Mutations in a minibinder against a stress-response A/B barrel protein

The target is the stress-response A/B barrel domain-containing protein from Coleophoma.

Target sequence: MADGKVIRVTMFKIPSKADQETILANYLTLSKTQLKDGKPYILSLEAGVAEDDPRSQGFTIVAKSVFKNMDDMKYYDTECAAHEKLKVGNKALGVEGLMTVFYSPSVVAGSA

Starting binder sequence: GELRLTLKSVYDYEDKKGRERRVWEFDVVARKGGKEVTMNYELFHEPAEIKTAEEAAAKVKEDTAWFLAELLR

Structure prediction before any mutation:
């Protein structure tokens, strides 16, 4: 998990519950159609509704994607046709804000 | 601490419900005590609500302030 992987987290302020359901469906479509050089390349993709907590600061949807390296993350960011389709679909929704962070894990811990 | 917002793009579009929307995209870099946090923020709104880059930057600062403070702690 720590061997050059890049994690991307995107958080959305989407107040409408119906729009929240739609963006999750759009992420599911992304998961099924993402390709680089004709092959799936995203190692992991998870998206969900943020739990009710004041620390969420009005962000209601969180998506996490994992890439094997920075080149793949940058491909996702600017070249991936499936990601472009997601971005176009998201523009139809009542998004108020979108925050993106990406990083390489420095600390990896778990029950192993 | 230092905070730098760099405007990357601004554009308008019409959503499926016929509403005009404006998006301001910023790269946000914050530094404190040798730590640096970077993120990209896109602010979506109706065009009449925010008309200048200064207004957009102020709103982006407001929307990101809590997370930047936590990340730099």
């Amino acid at each position: 998990m720590a061997d050059g992987k890049v994690i991307r987290v995107t958080m959305f302020k989407i107040p409408s519950k119906a729009d929240q359901e739609t963006i999750l469906a759009n992420y599911l479509t992304l998961s099924k159609t993402q390709l680089k050089d004709g092959k799936p390349y995203i190692l992991s993709l998870e998206a969900g509704v943020a739990e009710d907590d004041p620390r969420s600061q009005g962000f209601t949807i969180v998506a996490k994607s994992v890439f094997k390296n920075m080149d793949d993350m940058k491909y996702y960011d600017t070249e991936c046709a499936a990601h472009e389709k997601l971005k176009v679909g998201n523009k139809a929704l009542g998004v108020e804000g979108l925050m993106t962070v990406f990083y390489s894990p420095s600390v990896v811990a778990g029950s192993a | 601490g230092e905070l730098r917002l760099t405007l990357k793009s601004v554009y308008d579009y019409e959503d499926k419900k016929g509403r005009e929307r404006r998006v301001w995209e910023f790269d946000v870099v914050a530094r404190k005590g040798g730590k640096e946090v970077t993120m990209n923020y896109e602010l979506f709104h109706e065009p009449a609500e925010i008309k200048t880059a200064e207004e957009a930057a102020a709103k982006v600062k407001e929307d990101t302030a809590w997370f930047l403070a936590e990340l730099l702690r």

All structures and outcomes described here are computed rather than measured, so real binding may differ.

1. Each mutant is compared with the reference, the best design so far, which at first is the starting binder. What does Arg21Val do in the binder's second strand? Prediction: It is predicted to impair binding and is not kept. Arg21 hydrogen-bonds to the backbone of target Val95, in a loop, and with valine the binder cannot be placed reliably on the target. A short, nonpolar side chain cannot make this bond, which probably helps hold the binder in position.

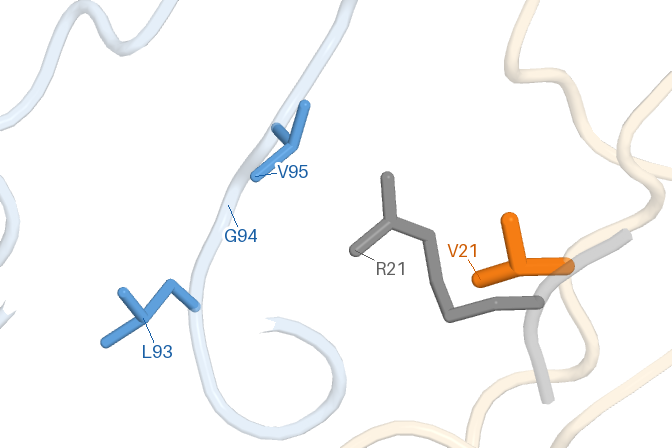
Arg21Val beside target Leu93, Gly94 and Val95, with the old side chain in gray, the new one in orange and target residues in blue. Dashes in these pictures mark polar contacts in a single prediction; the text goes by what most predictions agree on, which may be fewer bonds.

2. How does Phe67Leu, in the binder's helix, affect the complex? Prediction: The mutant is predicted to bind worse, so Phe67 stays. Its ring rests against target Met11, Gln57, Phe59 and Met99, a largely hydrophobic patch. With leucine, the arrangement of the complex becomes uncertain. Leucine is hydrophobic too, so the patch seems to call for the size or flat face of the ring.

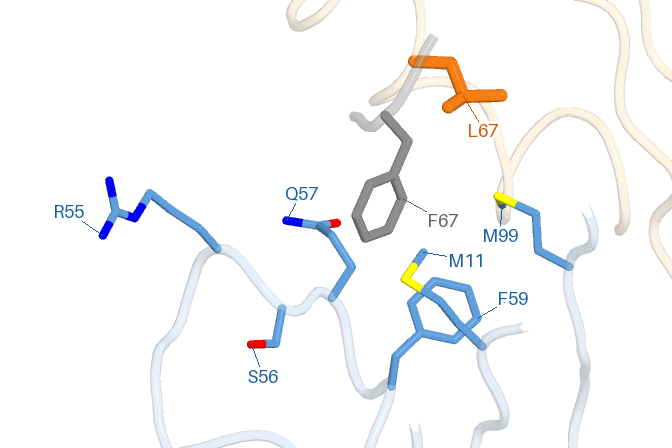
Phe67Leu with target Met11, Gln57, Phe59, Met99 and nearby residues.

3. What follows from Tyr11Gln in the binder's first strand? Prediction: This mutant is inferior by the score and is set aside. Tyr11 lies against target Lys91, whereas glutamine hydrogen-bonds to it. Elsewhere, binder Phe67 loses contact with target Met11, Gln57 and Phe59. The new bond apparently does not make up for the packing lost at both sites.

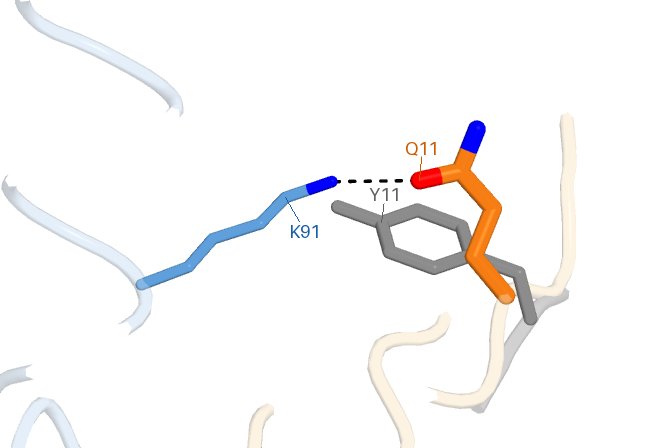
Tyr11Gln next to target Lys91.

4. Farther along that strand, what is the effect of Asp15Gln? Prediction: The mutant is predicted to bind far better and becomes the reference. Asp15 only grazes target Lys91, while Gln15 hydrogen-bonds to the backbone of target Lys91 and Leu93, where a helix gives way to a loop. Glutamine is longer and, unlike charged aspartate, can donate hydrogen bonds to backbone carbonyls. That likely explains the gain, which comes even though binder Lys16 loses its contact with target Ala92.

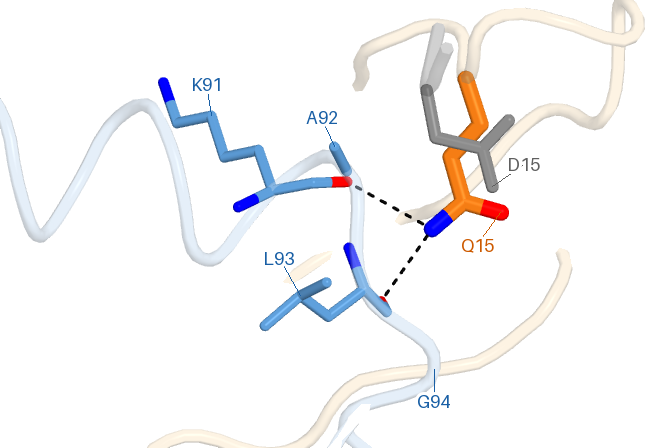
Asp15Gln alongside target Lys91, Ala92, Leu93 and Gly94.

5. With Gln15 in place, how does Glu42Met fare in the binder's third strand? Prediction: The mutation is predicted to be damaging, and Glu42 is retained. Both residues pair with target Leu98 through backbone hydrogen bonding, and both pack against it. Methionine might seem a natural partner for leucine, but the contacts are unchanged and do not explain the decline.

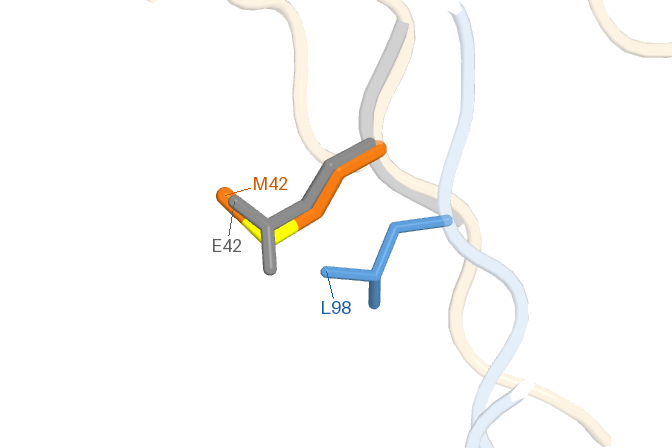
Glu42Met beside target Leu98.

6. What happens with His45Arg, also in the binder's third strand? Prediction: Binding is predicted to stay about the same, and the reference stands. His45 has no consistent partner on the target, while arginine reaches the backbone of target Glu96 and forms a hydrogen bond. The cost of ordering a long, flexible side chain and displacing its water may cancel the benefit.

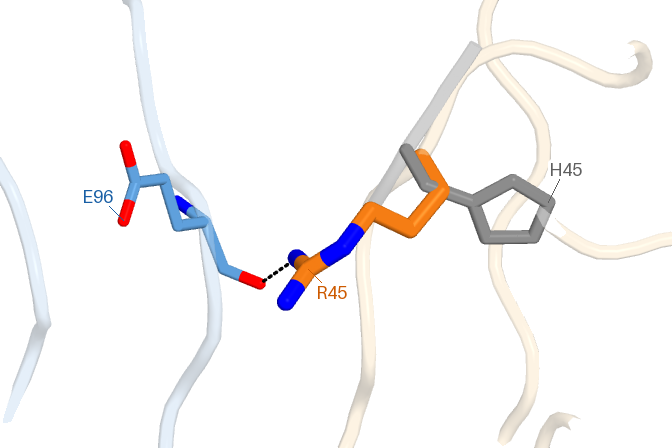
His45Arg near target Glu96.

7. How does the binder respond to Met39Thr, toward the other end of that strand? Prediction: It is predicted to bind worse, so Met39 remains. Both side chains touch target Met99, and threonine adds a hydrogen bond to the backbone of target Thr100. A longer nonpolar side chain plausibly covers the target's methionine better, and that may be worth more than the added bond.

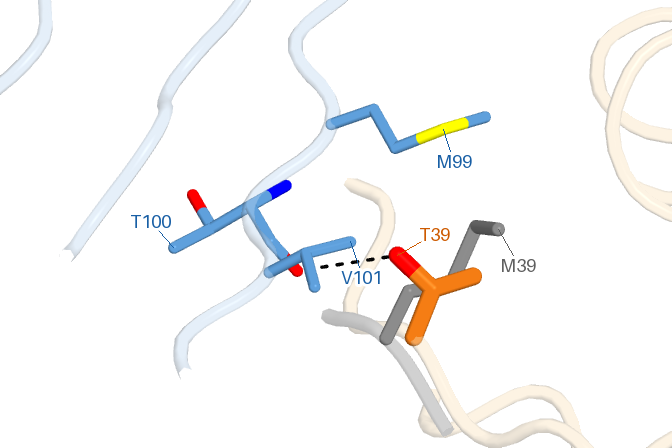
Met39Thr with target Met99, Thr100 and Val101.

8. What comes of Tyr13Asp in the binder's first strand? Prediction: It is predicted to impair binding severely and is discarded. Tyr13 both packs against target Lys91 and hydrogen-bonds to its backbone. With aspartate, no dependable model of the complex emerges. Although an acid could attract the lysine, aspartate probably lacks the reach and surface to do either of tyrosine's jobs.

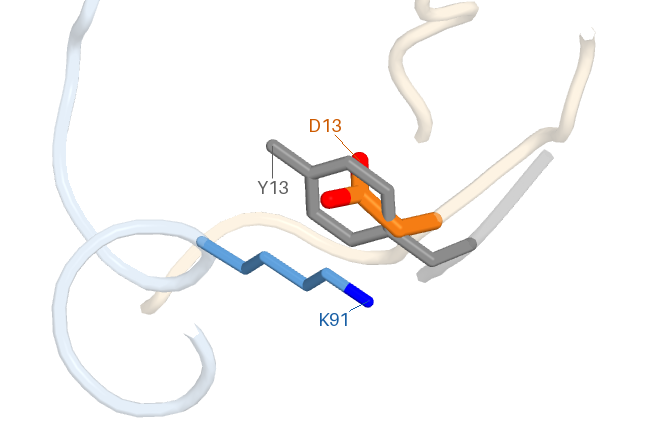
Tyr13Asp next to target Lys91.

9. Tyr41His exchanges one ring for another in the binder's third strand; what is the result? Prediction: The mutant is far inferior by the score, and Tyr41 is kept. Tyrosine spreads across target Phe59, Gly97, Leu98 and Met99, while the histidine mutant has no well-defined placement on the target. The smaller, more polar ring is presumably a poor cover for this hydrophobic surface.

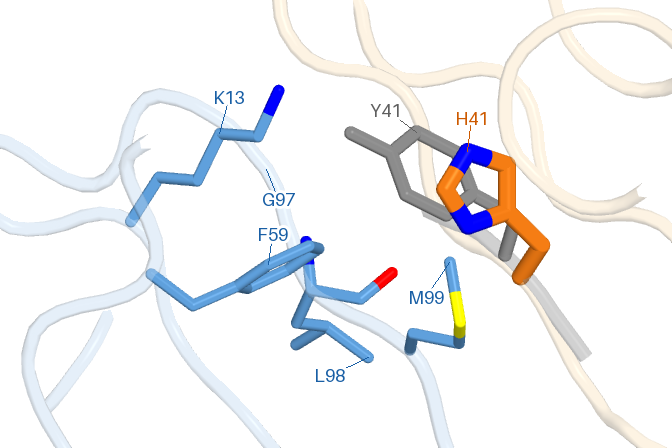
Tyr41His among target Lys13, Phe59, Gly97, Leu98 and Met99.

10. What does Asn40Ser do at the neighboring binder position? Prediction: It is predicted to be tolerated, with no clear gain, and is not carried forward. Asparagine and serine make the same backbone-to-backbone hydrogen bond with target Thr100. Because the main chain supplies this contact, one small polar side chain can apparently stand in for another.

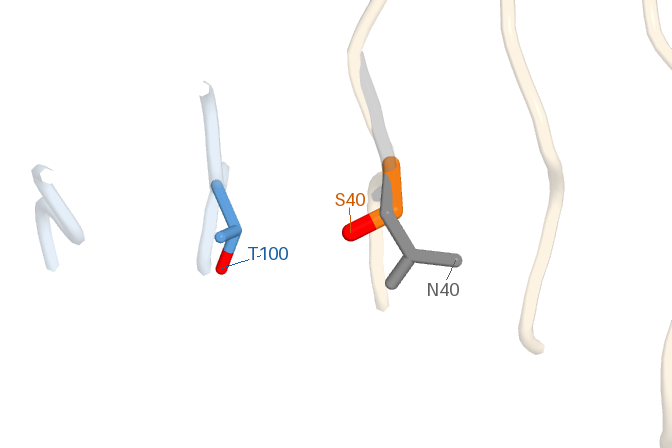
Asn40Ser beside target Thr100.

11. How does Leu43Glu, in the same binder strand, compare with the reference? Prediction: It is predicted to bind far worse and is dropped. Leu43 only brushes target Glu96, and glutamate makes no lasting target contact, but other contacts shift. Binder Tyr41 loses target Gly97, binder Tyr11 trades packing against target Lys91 for a hydrogen bond, and binder Gln15 bonds to the backbone of target Val95 in place of Lys91. Binder Lys16 also gains a salt bridge with target Asp19. Leucine may support the binder's own fold, or the new charge may repel target Glu96.

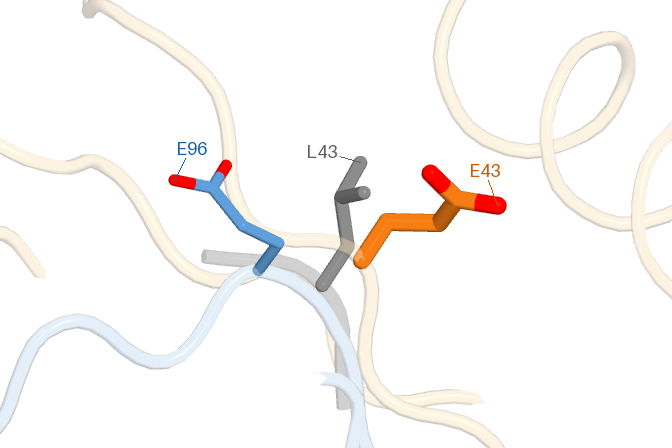
Leu43Glu near target Glu96.

12. In the binder's helix, what is the effect of Trp66Tyr? Prediction: The mutation is predicted to improve binding, and it joins Asp15Gln in the reference. Tyrosine lies against target Arg55 and Gln57, as tryptophan does, while binder Met39 recovers a contact with target Val101 seen in the starting design. The smaller ring may let the binder settle more snugly, though the contacts at position 66 alone do not account for the gain.

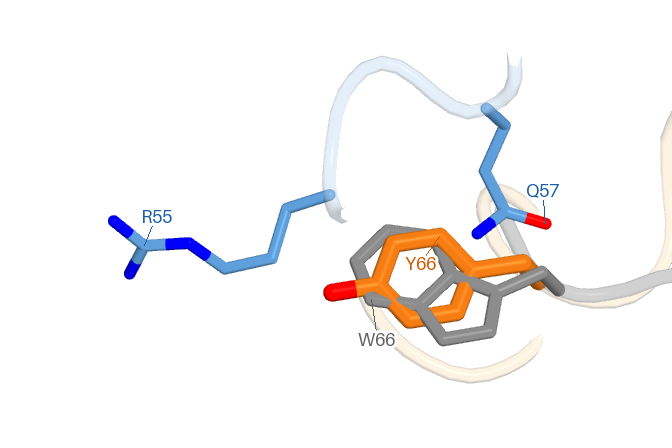
Trp66Tyr with target Arg55 and Gln57.

13. On this reference, what does Met39Leu do in the binder's third strand? Prediction: The mutant is about level by the score, so methionine stays. Leucine preserves the packing against target Met99 and Val101. Taken with the threonine result, this suggests that the position needs a fairly large hydrophobic side chain, with some freedom in its shape.

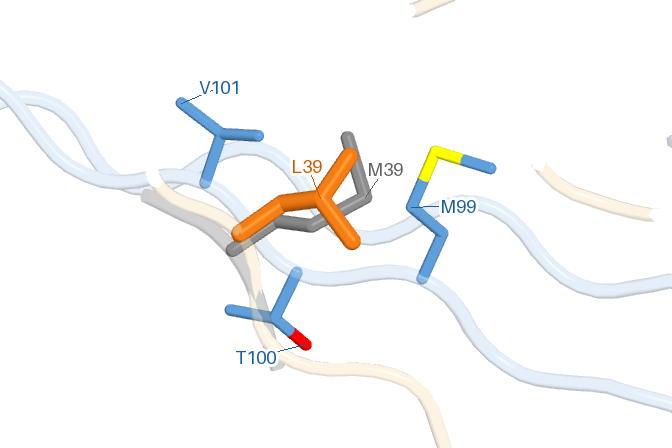
Met39Leu alongside target Met99, Thr100 and Val101.

14. How does Tyr13Arg fare in the binder's first strand? Prediction: It is predicted to be highly damaging and is not adopted. Without tyrosine's packing and backbone hydrogen bond at target Lys91, the binder's position is again uncertain. Arginine has length and hydrogen-bond donors, but brings a positive charge near a lysine. Since aspartate also does badly, loss of the aromatic ring and its hydroxyl is a likelier common cause than the sign of the charge.

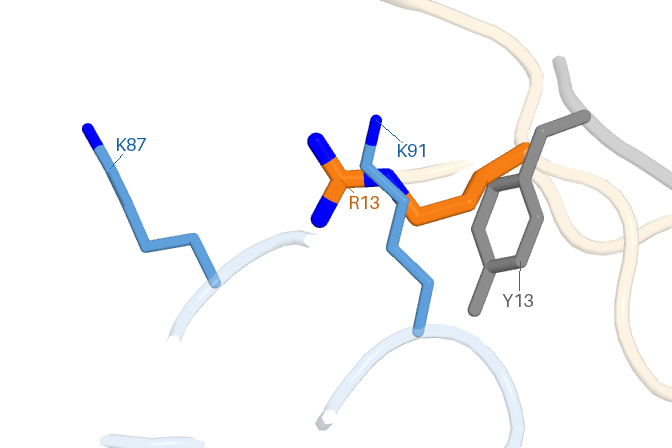
Tyr13Arg near target Lys87 and Lys91.

15. What happens when the same binder strand carries Gln15Tyr? Prediction: The mutant is predicted to bind about as well, and the reference keeps Gln15. Glutamine's hydrogen bonds to the backbone of target Lys91 and Leu93 give way to packing against target Ala92, Leu93 and Gly94. Binder Arg21 also gains a bond to the backbone of target Leu93, and binder Phe44 comes to touch target Leu98. These contacts seem to offset the lost bonds, suggesting more than one way to engage this loop.

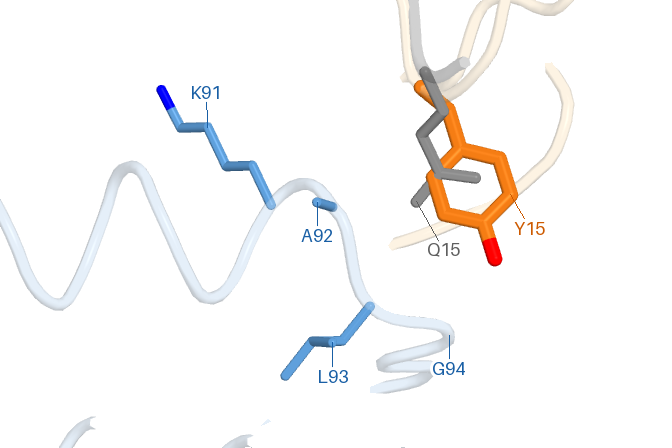
Gln15Tyr with target Lys91, Ala92, Leu93 and Gly94.

16. What follows from Phe67Ser in the binder's helix? Prediction: It is predicted to impair binding greatly, so phenylalanine is retained. Serine still touches target Met99 but gives up target Met11, Gln57 and Phe59. Binder Gln15 gains packing against target Ala92, and binder Lys59 no longer sits near the like-charged target Lys13, yet these changes evidently do not compensate. As with leucine, the likely problem is the missing aromatic surface.

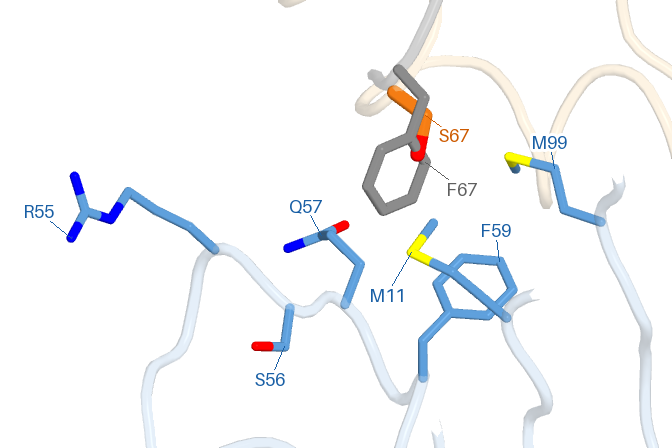
Phe67Ser with target Met11, Gln57, Phe59, Met99 and nearby residues.

17. How does Thr64Met, about a turn away on the binder's helix, affect binding? Prediction: The mutant is predicted to bind far worse, and Thr64 stays. Threonine sits against target Met99, whereas the longer methionine hardly meets it. Binder Lys59 also moves away from target Lys13. That should ease repulsion, but here it may be a sign that a side chain too long for the space has displaced the helix.

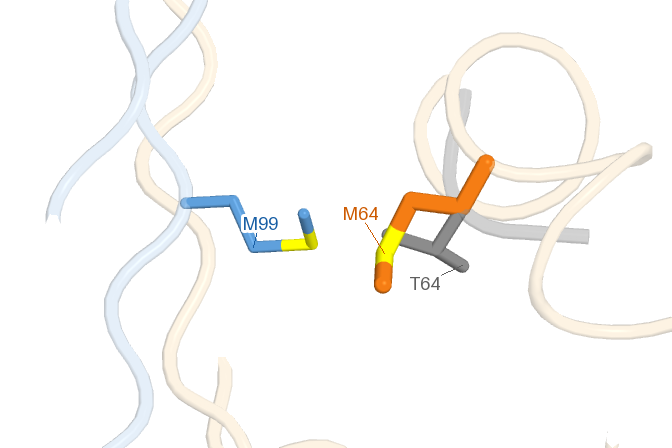
Thr64Met beside target Met99.

The best design overall is Asp15Gln + Trp66Tyr. It is predicted to bind far better than the starting binder, and its interface is modelled with confidence.

Final binder sequence: GELRLTLKSVYDYEQKKGRERRVWEFDVVARKGGKEVTMNYELFHEPAEIKTAEEAAAKVKEDTAYFLAELLR

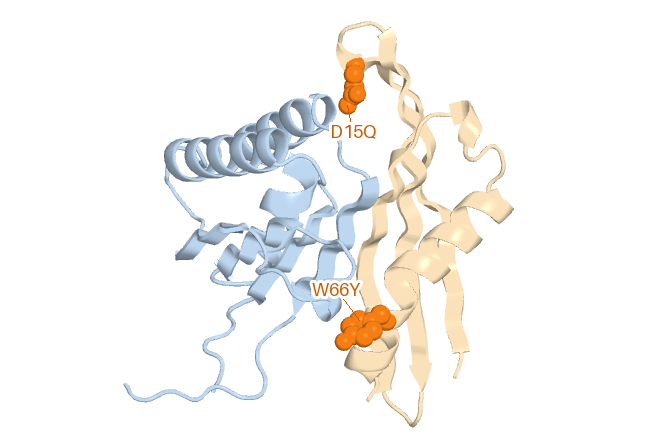
The whole final complex, with the target in pale blue, the binder in pale orange and the side chains from Asp15Gln + Trp66Tyr as orange spheres.

Against this target, the predictions favor a binder that pairs a strand with the target's strand and covers the adjoining hydrophobic surface. Binder positions 40, 42 and 44 make backbone hydrogen bonds with target Thr100, Leu98 and Glu96. Around target Met99 and Phe59, the favored binder side chains are large aromatics at 41 and 67, a compact threonine at 64, and methionine or leucine at 39. Tyrosine is preferred to tryptophan at binder position 66, against target Arg55 and Gln57. Binder Asp63 forms a salt bridge with target Lys13, though its contribution is untested.

Along target Lys91 to Val95, the predictions favor side chains long enough to pack against this stretch or hydrogen-bond to its backbone: binder Tyr11, Tyr13 and Arg21, with glutamine or tyrosine at 15. They argue against replacing the binder's rings at 11, 13, 41 and 67 with smaller or charged residues, putting methionine at 42 or 64, or exchanging Leu43 for an acid. An added hydrogen bond is not enough by itself, and appears most useful when the main aromatic and hydrophobic packing stays intact.